User: The target is a DUF3887 domain-containing protein from Bittarella massiliensis: MQVKKWLGTALALVLALGCLSGCGGKLPEGFSRDEVIAQAKAASQLLEEEDYQGLVACWRPDLRDGQLEEKLHQAWEGLGGPELGERSEYTAEEAVGREDEGGEPYVVVLLIAKYERGKVQYTISLDKEGRLVGFYLK

The starting minibinder is: FFDGYEIISIRYIDGKRIFFAKHKENPKAARVALVWNEEKQEPEGVAIFNPRKSEEEVIEYLL

Predicted starting complex, target first:
């Protein structure tokens, strides 16, 4: 039980770092907080519009494949996305820097979006060229 | 959900089942994960992520 709180704590630490610095802290060289948050919001909005092909096009080319459009569609529908209604706000927006296993920097953007009939937490990872390298929904 | 993918790992955490799968034909393509709630018999989360990403980091973002 306590170990699972610590697994969730890593996400909370990302949020706490943002809260402590008041603007999400510093990112790796070459990233702008406002820009990466805007890019993450644009990606989430493509999903909201059910523009799965457009969202696939945002991905780093080596990571995408012919199945990705259908997986995004199935993910959004399976989680009840189309039934959420209109988004009223993003209630949380934070960005933190990470390094991949090769030492290459990227950013992770957390968005919590409130809709008429629910909420979605988006965790969206972007490389230094602004391409998607991770997309998480819950 | 896993058509075209091969399940490579299943984790059981807090009454949830988390499936990790890789693309059958392209090992460099993004992998997928699905969080299944056992009590509700419904999905709770989905990940699409870099194959170099650890399962532990993916779990942190999904749970």
């Amino acid at each position: 039980m306590q170990v699972k709180k610590w697994l969730g704590t890593a996400l909370a630490l990302v949020l706490a770092l943002g809260c402590l610095s008041g603007c999400g802290g510093k990112l790796p060289e070459g990233f702008s907080r406002d820009e990466v948050i805007a890019q993450a919001k644009a990606a989430s909005q493509l999903l909201e519009e059910e523009d799965y092909q457009g969202l696939v096009a945002c991905w780093r080319p080596d990571l995408r494949d012919g199945q990705l459009e259908e997986k995004l569609h199935q993910a959004w529908e399976g989680l009840g996305g189309p039934e959420l209604g209109e988004r009223s706000e993003y209630t949380a927006e934070e960005a933190v820097g990470r390094e991949d296993e090769g030492g290459e920097p990227y950013v992770v953007v957390l968005l919590i979006a409130k809709y008429e009939r629910g909420k979605v937490q988006y965790t969206i990872s972007l490389d230094k060229e602004g391409r998607l390298v991770g997309f998480y929904l819950k | 959900f896993f058509d075209g993918y091969e399940i490579i790992s299943i984790r059981y955490i807090d009454g949830k089942r988390i499936f990790f799968a890789k693309h059958k034909e392209n090992p460099k393509a993004a992998r997928v994960a699905l969080v299944w709630n056992e009590e509700k018999q419904e999905p709770e989360g989905v990940a699409i992520f870099n194959p170099r990403k650890s399962e532990e980091e993916v779990i942190e973002y999904l749970l």

Where does it sit?

Advisor: Every structure and outcome here is computed, and none is measured in a laboratory. The binder's fourth strand and the following loop pair with a target strand, with backbone hydrogen bonds from V46, I48 and N50 to target L137, F135 and V133. The binder's helix covers target Y136 and its neighbours, while its N-terminal region meets target K71. Each variant is compared with the reference, meaning the best design so far.

User: Rate K28Y with N50D: helps, hurts, or neutral?

Advisor: It helps predicted binding, and this variant becomes the reference. Loop residue D50 keeps the backbone bond to target V133, adds a salt bridge to target R60 and rests against target L63. Binder R52 and E60 gain salt bridges to target D100 and R98. Position 28 only grazes the target either way, so D50 is the likelier contributor, though the pair cannot establish that.

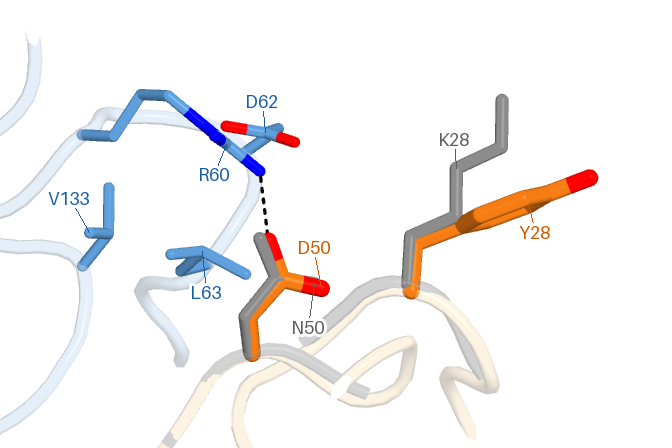
N50D and K28Y near target R60, D62, L63 and V133, with old side chains gray, new ones orange and target residues blue. Here and below, any dashes link polar atoms that lie close in one sampled model; the text goes by what most predictions agree on, which may be fewer bonds.

User: Should Y28K with V46M go into the affinity-maturation round?

Advisor: Optional; predicted binding seems unaffected, so the reference stays. On the fourth strand, M46 keeps valine's contacts with target A75, L79 and L137 and also reaches G78. That patch appears to accept a longer hydrophobic side chain without rewarding it.

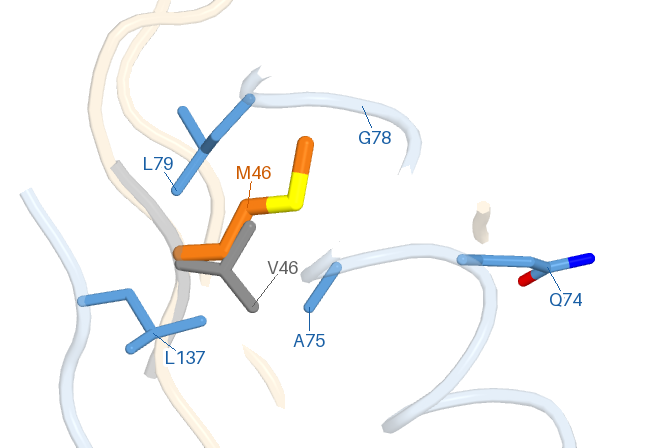
V46M beside target A75, G78, L79 and L137.

User: Will Y5K with G45F let the binder engage the target more strongly?

Advisor: No, far less strongly in the prediction, and both are dropped. In the reference, first-strand Y5 lies against target Q67 and K71, and fourth-strand G45 skims target L79, L137 and K138. The variant cannot be placed reliably, so its contacts are unknown. Lysine might repel target K71, or phenylalanine might crowd the paired strands.

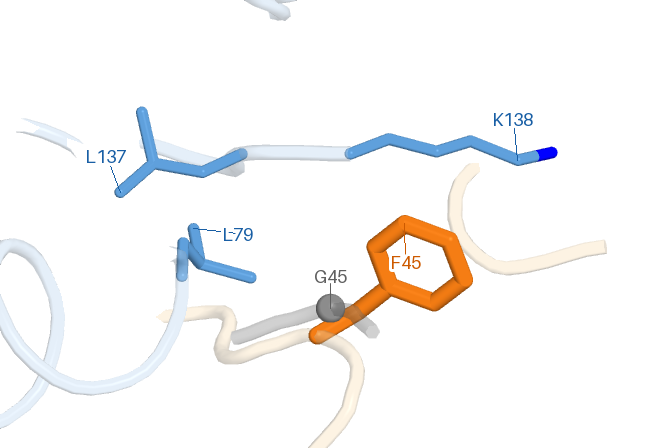
G45F with target L79, L137 and K138.

User: Relative to the reference, would E60F be expected to raise or lower binding?

Advisor: Lower it, most likely, so E60 stays. This helix glutamate forms a salt bridge with target R98, whereas phenylalanine finds no lasting partner. Losing the charge pair with nothing in return is a plausible cause.

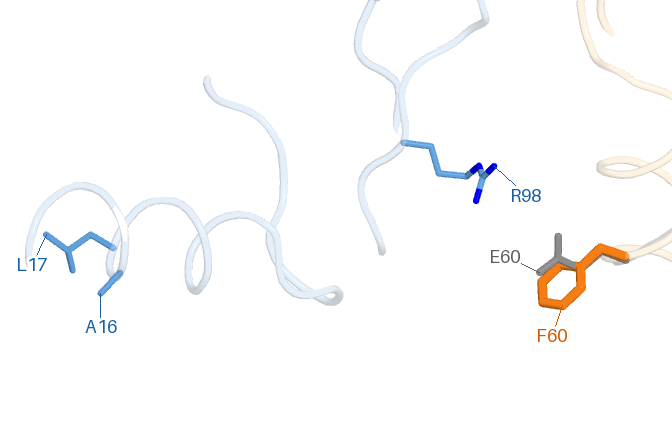
E60F with target A16, L17 and R98.

User: Is the variant with F1E, G45L and A47W worth pursuing for binding?

Advisor: No, it is predicted to bind far worse and is set aside. Beforehand, the binder's terminal F1 touches target K71 and Q74, and strand residue A47 sits against target Y136. No dependable arrangement emerges afterwards. Both variants that enlarge G45 fare badly, suggesting limited room along the strand, but neither isolates that mutation.

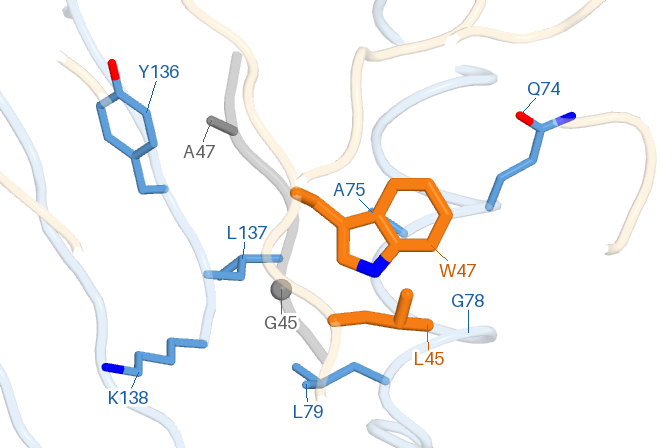
A47W and G45L with target residues including L79, Y136, L137 and K138.

User: Identify the impact of A30V, E60I and L62E together on binding strength.

Advisor: Computed binding strength decreases sharply, and the reference stands. The binder shifts: loop residue 30 trades its backbone pairing with target L63 for a bond to target D65, and binder F1 lets go of target K71 and Q74. In the helix, I60 loses the bridge to target R98, and E62 gives up leucine's packing against target Y136. Any of the three could be responsible.

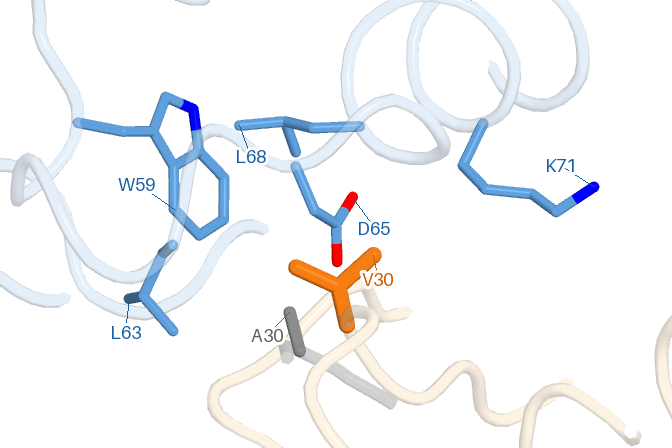
A30V among target W59, L63, D65, L68 and K71.

User: How does E44P rate: helpful, harmful, or neutral?

Advisor: Very harmful to predicted binding, so it is discarded. E44, on the fourth strand, only brushes target L79, L137 and K138. Proline instead grazes target G78, and binder P43 replaces V46 against target L79. Proline restricts the backbone and lacks an amide hydrogen, so it probably distorts the pairing strand.

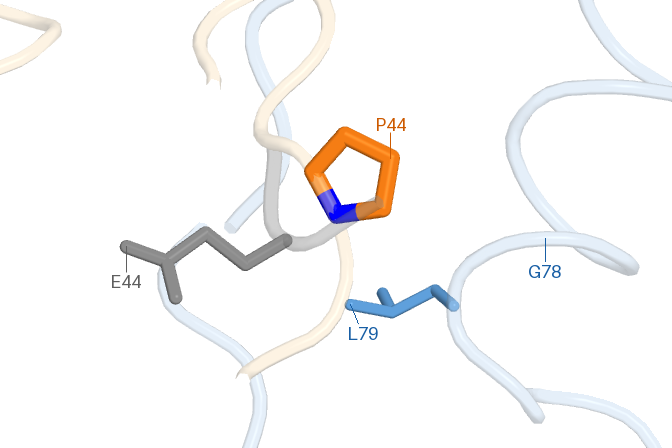
E44P beside target G78 and L79.

User: Should H23Y go into affinity maturation?

Advisor: Yes; it seems to boost modelled binding, and it joins the reference. On the second strand, histidine hydrogen-bonds to target D65, while tyrosine lies across D65 and G66. Binder N26 now bonds to target D65, and binder Y5 to the backbone of target Q67. A better fit around this target loop may outweigh the accompanying loss of binder E60's salt bridge.

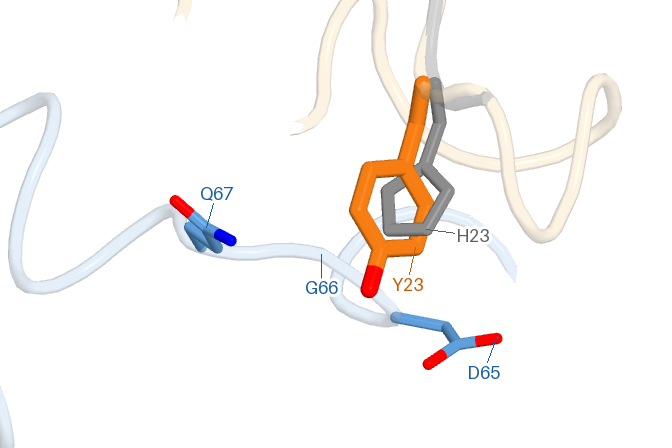
H23Y beside target D65, G66 and Q67.

User: Will Y28K alone make the binder engage more strongly?

Advisor: No, about as strongly by the prediction, and Y28 is retained. Either loop residue makes only glancing contact with target D62 and L63. Binder D50's backbone bond to target V133 drops out without evident cost. The result supports N50D as the source of the earlier paired gain.

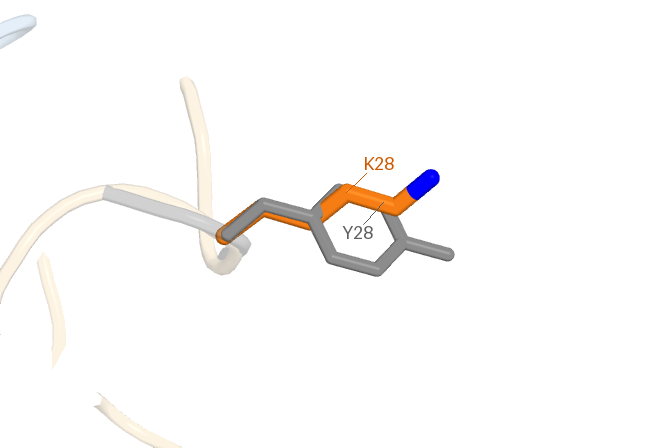
Y28K, with no target residue near enough to be drawn.

User: Would K53H be expected to raise or lower binding against the reference?

Advisor: Raise it, most likely, and the predicted gain carries H53 forward. The loop lysine hydrogen-bonds to target Y106, whereas histidine nestles against both Y106 and V133. Binder R52 also gains a backbone bond with target E101. A compact ring may suit this aromatic and aliphatic surface better than a flexible chain.

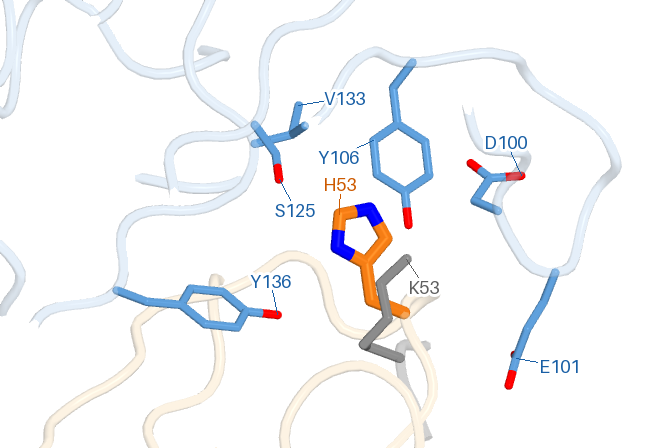
K53H near target D100, E101, Y106 and V133.

User: Is the E44D variant worth pursuing?

Advisor: Not for binding, which is predicted to be unchanged, so E44 remains. Both acids sit at the fringe of target L79, L137 and K138. Tolerance of a shorter side chain fits the idea that proline's problem here is its backbone.

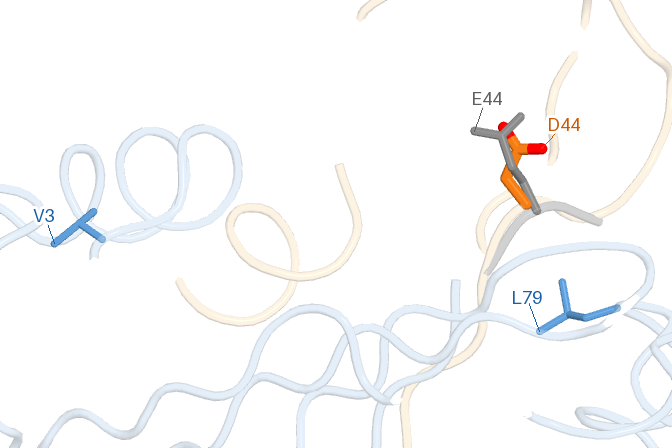
E44D with target V3 and L79.

User: What impact does K40R have on binding strength?

Advisor: Modelled binding strength is unaffected, and the reference keeps K40. The mutation preserves the positive charge in a loop where neither residue holds a consistent contact with the target.

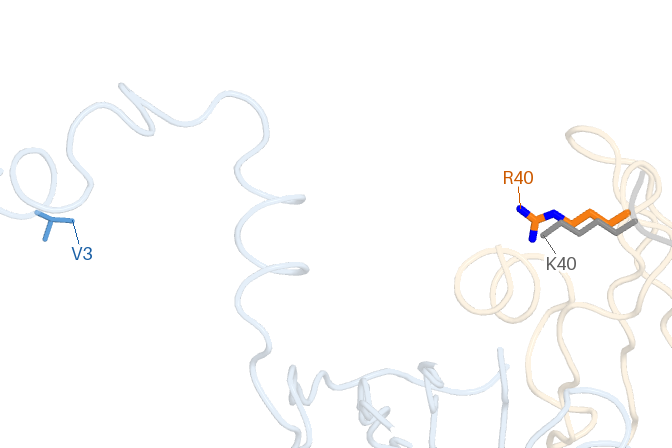
K40R with target V3.

User: Rate H53M: does it help, hurt, or make no difference?

Advisor: It hurts predicted binding, so H53 stays. Methionine touches the same target residues, Y106 and V133, so the contacts alone do not explain the drop. Histidine's advantage over both lysine and methionine suggests that its flat, polar ring matters.

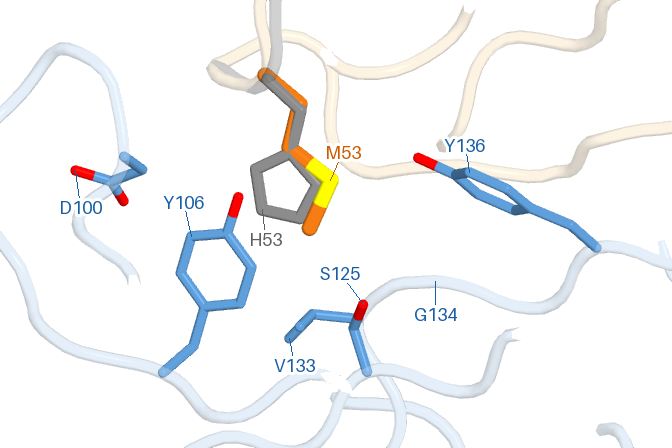
H53M near target Y106, S125, V133 and Y136.

User: Does binder L63A belong in the affinity-maturation round?

Advisor: It is optional; computed binding seems unaffected, and the reference is unchanged. This C-terminal residue bonds to target K138 through its backbone, which alanine does just as leucine does.

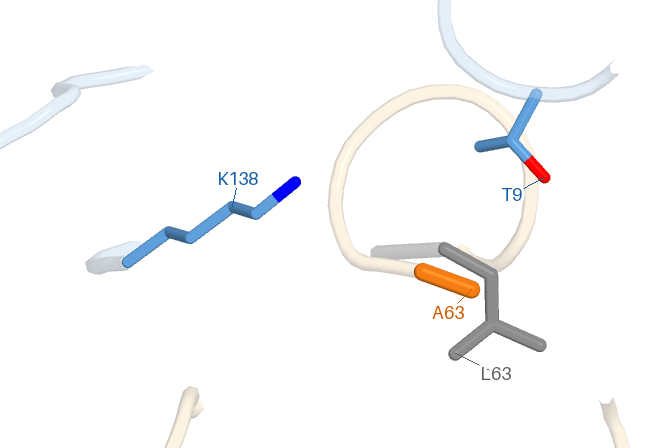
Binder L63A with target T9 and K138.

User: Will L62H let the binder hold the target more strongly?

Advisor: No, it is expected to bind much less strongly, so L62 is kept. At the helix end, leucine packs against target Y136 and makes a backbone bond to target K138. Histidine still touches Y136 and adds target T123, but its backbone bond moves to Y136. A polar ring may be costly where leucine provides hydrophobic cover, consistent with the poor variant containing L62E.

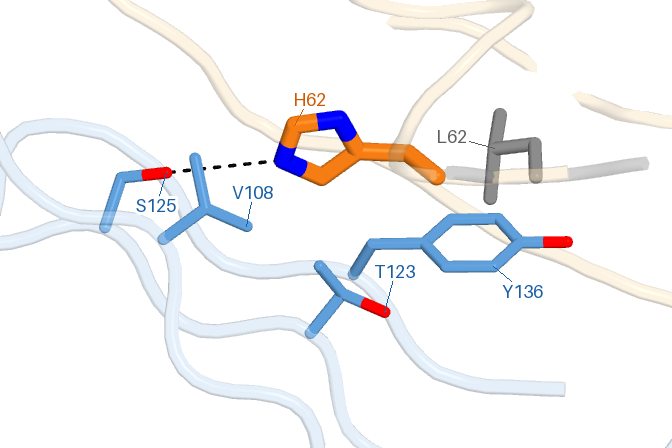
L62H near target V108, T123, S125 and Y136, with the old binder laid onto the new pose.

User: Relative to the reference, would F49W with Y61L raise or lower binding?

Advisor: Lower it, according to the prediction, and neither is adopted. Strand position 49 meets target Y136 with either ring. In the helix, L61 retains packing against target V108, T123 and Y136 but loses tyrosine's hydrogen bond and packing with target R98, plus a backbone bond to target Q121. That points toward Y61L without clearing F49W.

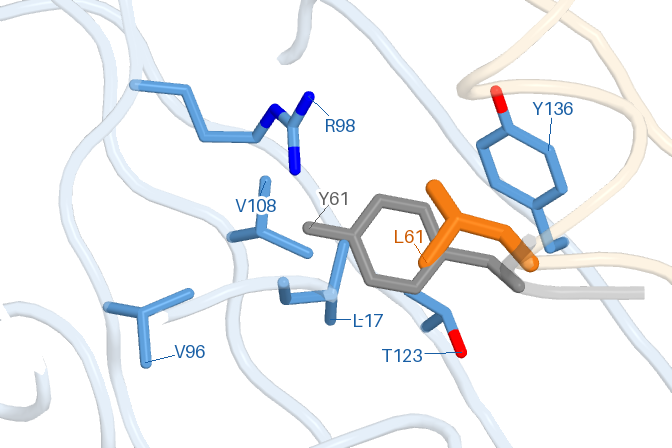
Y61L among target R98, V108, T123 and Y136.

User: Is the variant combining F1L, Y23H and P43I worth pursuing?

Advisor: Yes, it is predicted to bind better and becomes the reference. L1 gives up packing against target Q74 but bonds through its backbone to both K71 and Q74. On the fourth strand, I43 settles against target L79, which proline hardly reaches. H23 keeps contact with target D65 but loses G66. Since H23Y is favorable alone, the gain plausibly comes from F1L, P43I or both.

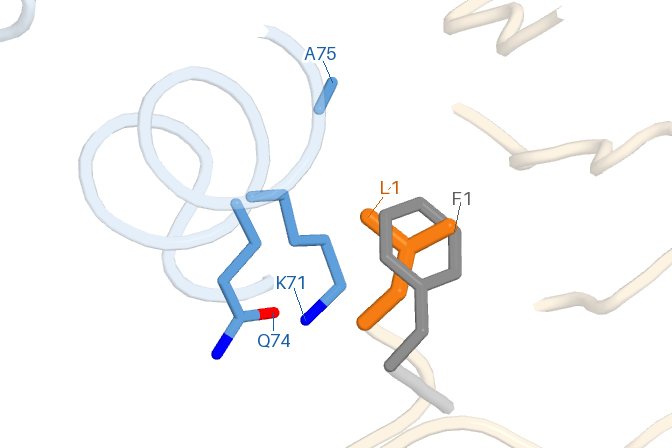
F1L beside target K71, Q74 and A75.

User: Identify how binder H53M, Y61F and L63Q together affect binding strength.

Advisor: Predicted binding strength decreases greatly, so the reference holds. F61 keeps the aromatic packing but lacks the hydroxyl, and the bonds to target R98 and Q121 vanish. M53 still meets target Y106 and V133, and Q63 keeps the backbone bond to target K138. H53M is unfavorable alone, and Y61F may add to that, though their shares are unresolved.

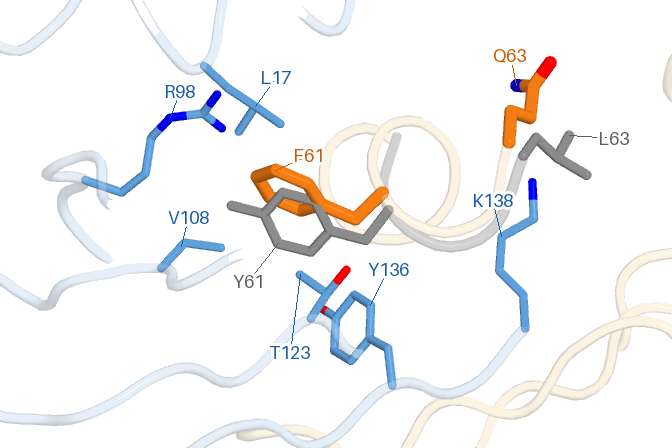
Binder Y61F and L63Q near target R98, V108, T123, Y136 and K138.

User: Which design comes out best overall?

Advisor: The one carrying F1L, K28Y, P43I, N50D and K53H, predicted to bind far better than the start: LFDGYEIISIRYIDGKRIFFAKHKENPYAARVALVWNEEKQEIEGVAIFDPRHSEEEVIEYLL

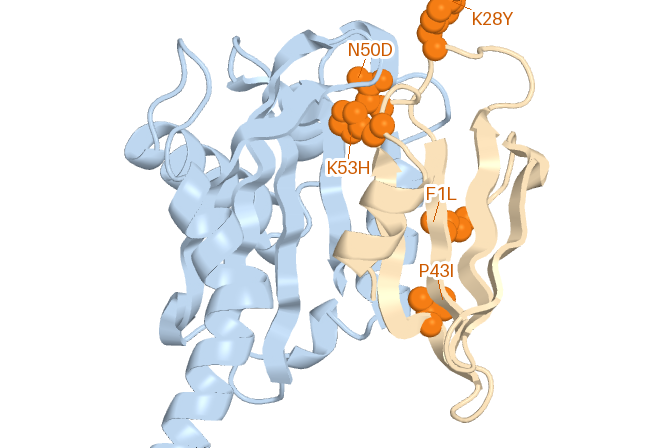
The whole final complex, with the target pale blue, the binder pale orange and side chains that differ from the start as orange spheres.

User: What does this target want from a binder?

Advisor: The predictions favor an undistorted strand whose backbone, at binder positions 46, 48 and 50, pairs with target L137, F135 and V133. Hydrophobic side chains accompany it: I43 and V46 against target L79, and I48 against target W59, L68 and L72. In the next loop, they favor aspartate at 50 for target R60 and histidine at 53 for target Y106 and V133.

On the helix, the preferred residues are an acid at 60 near target R98, a tyrosine at 61 that both packs and hydrogen-bonds, and leucine at 62 over target Y136. Across the site, binder L1 and Y5 meet target K71, while position 23, where tyrosine beats histidine in isolation, covers target D65.

Binder positions 28, 40 and 63 tolerate the single mutations tried. The predictions argue against proline at 44, methionine at 53, phenylalanine at 60 and polar residues at 62. Less certainly, because the evidence comes from combined mutations, they also disfavor bulk at 45 and replacing Y61.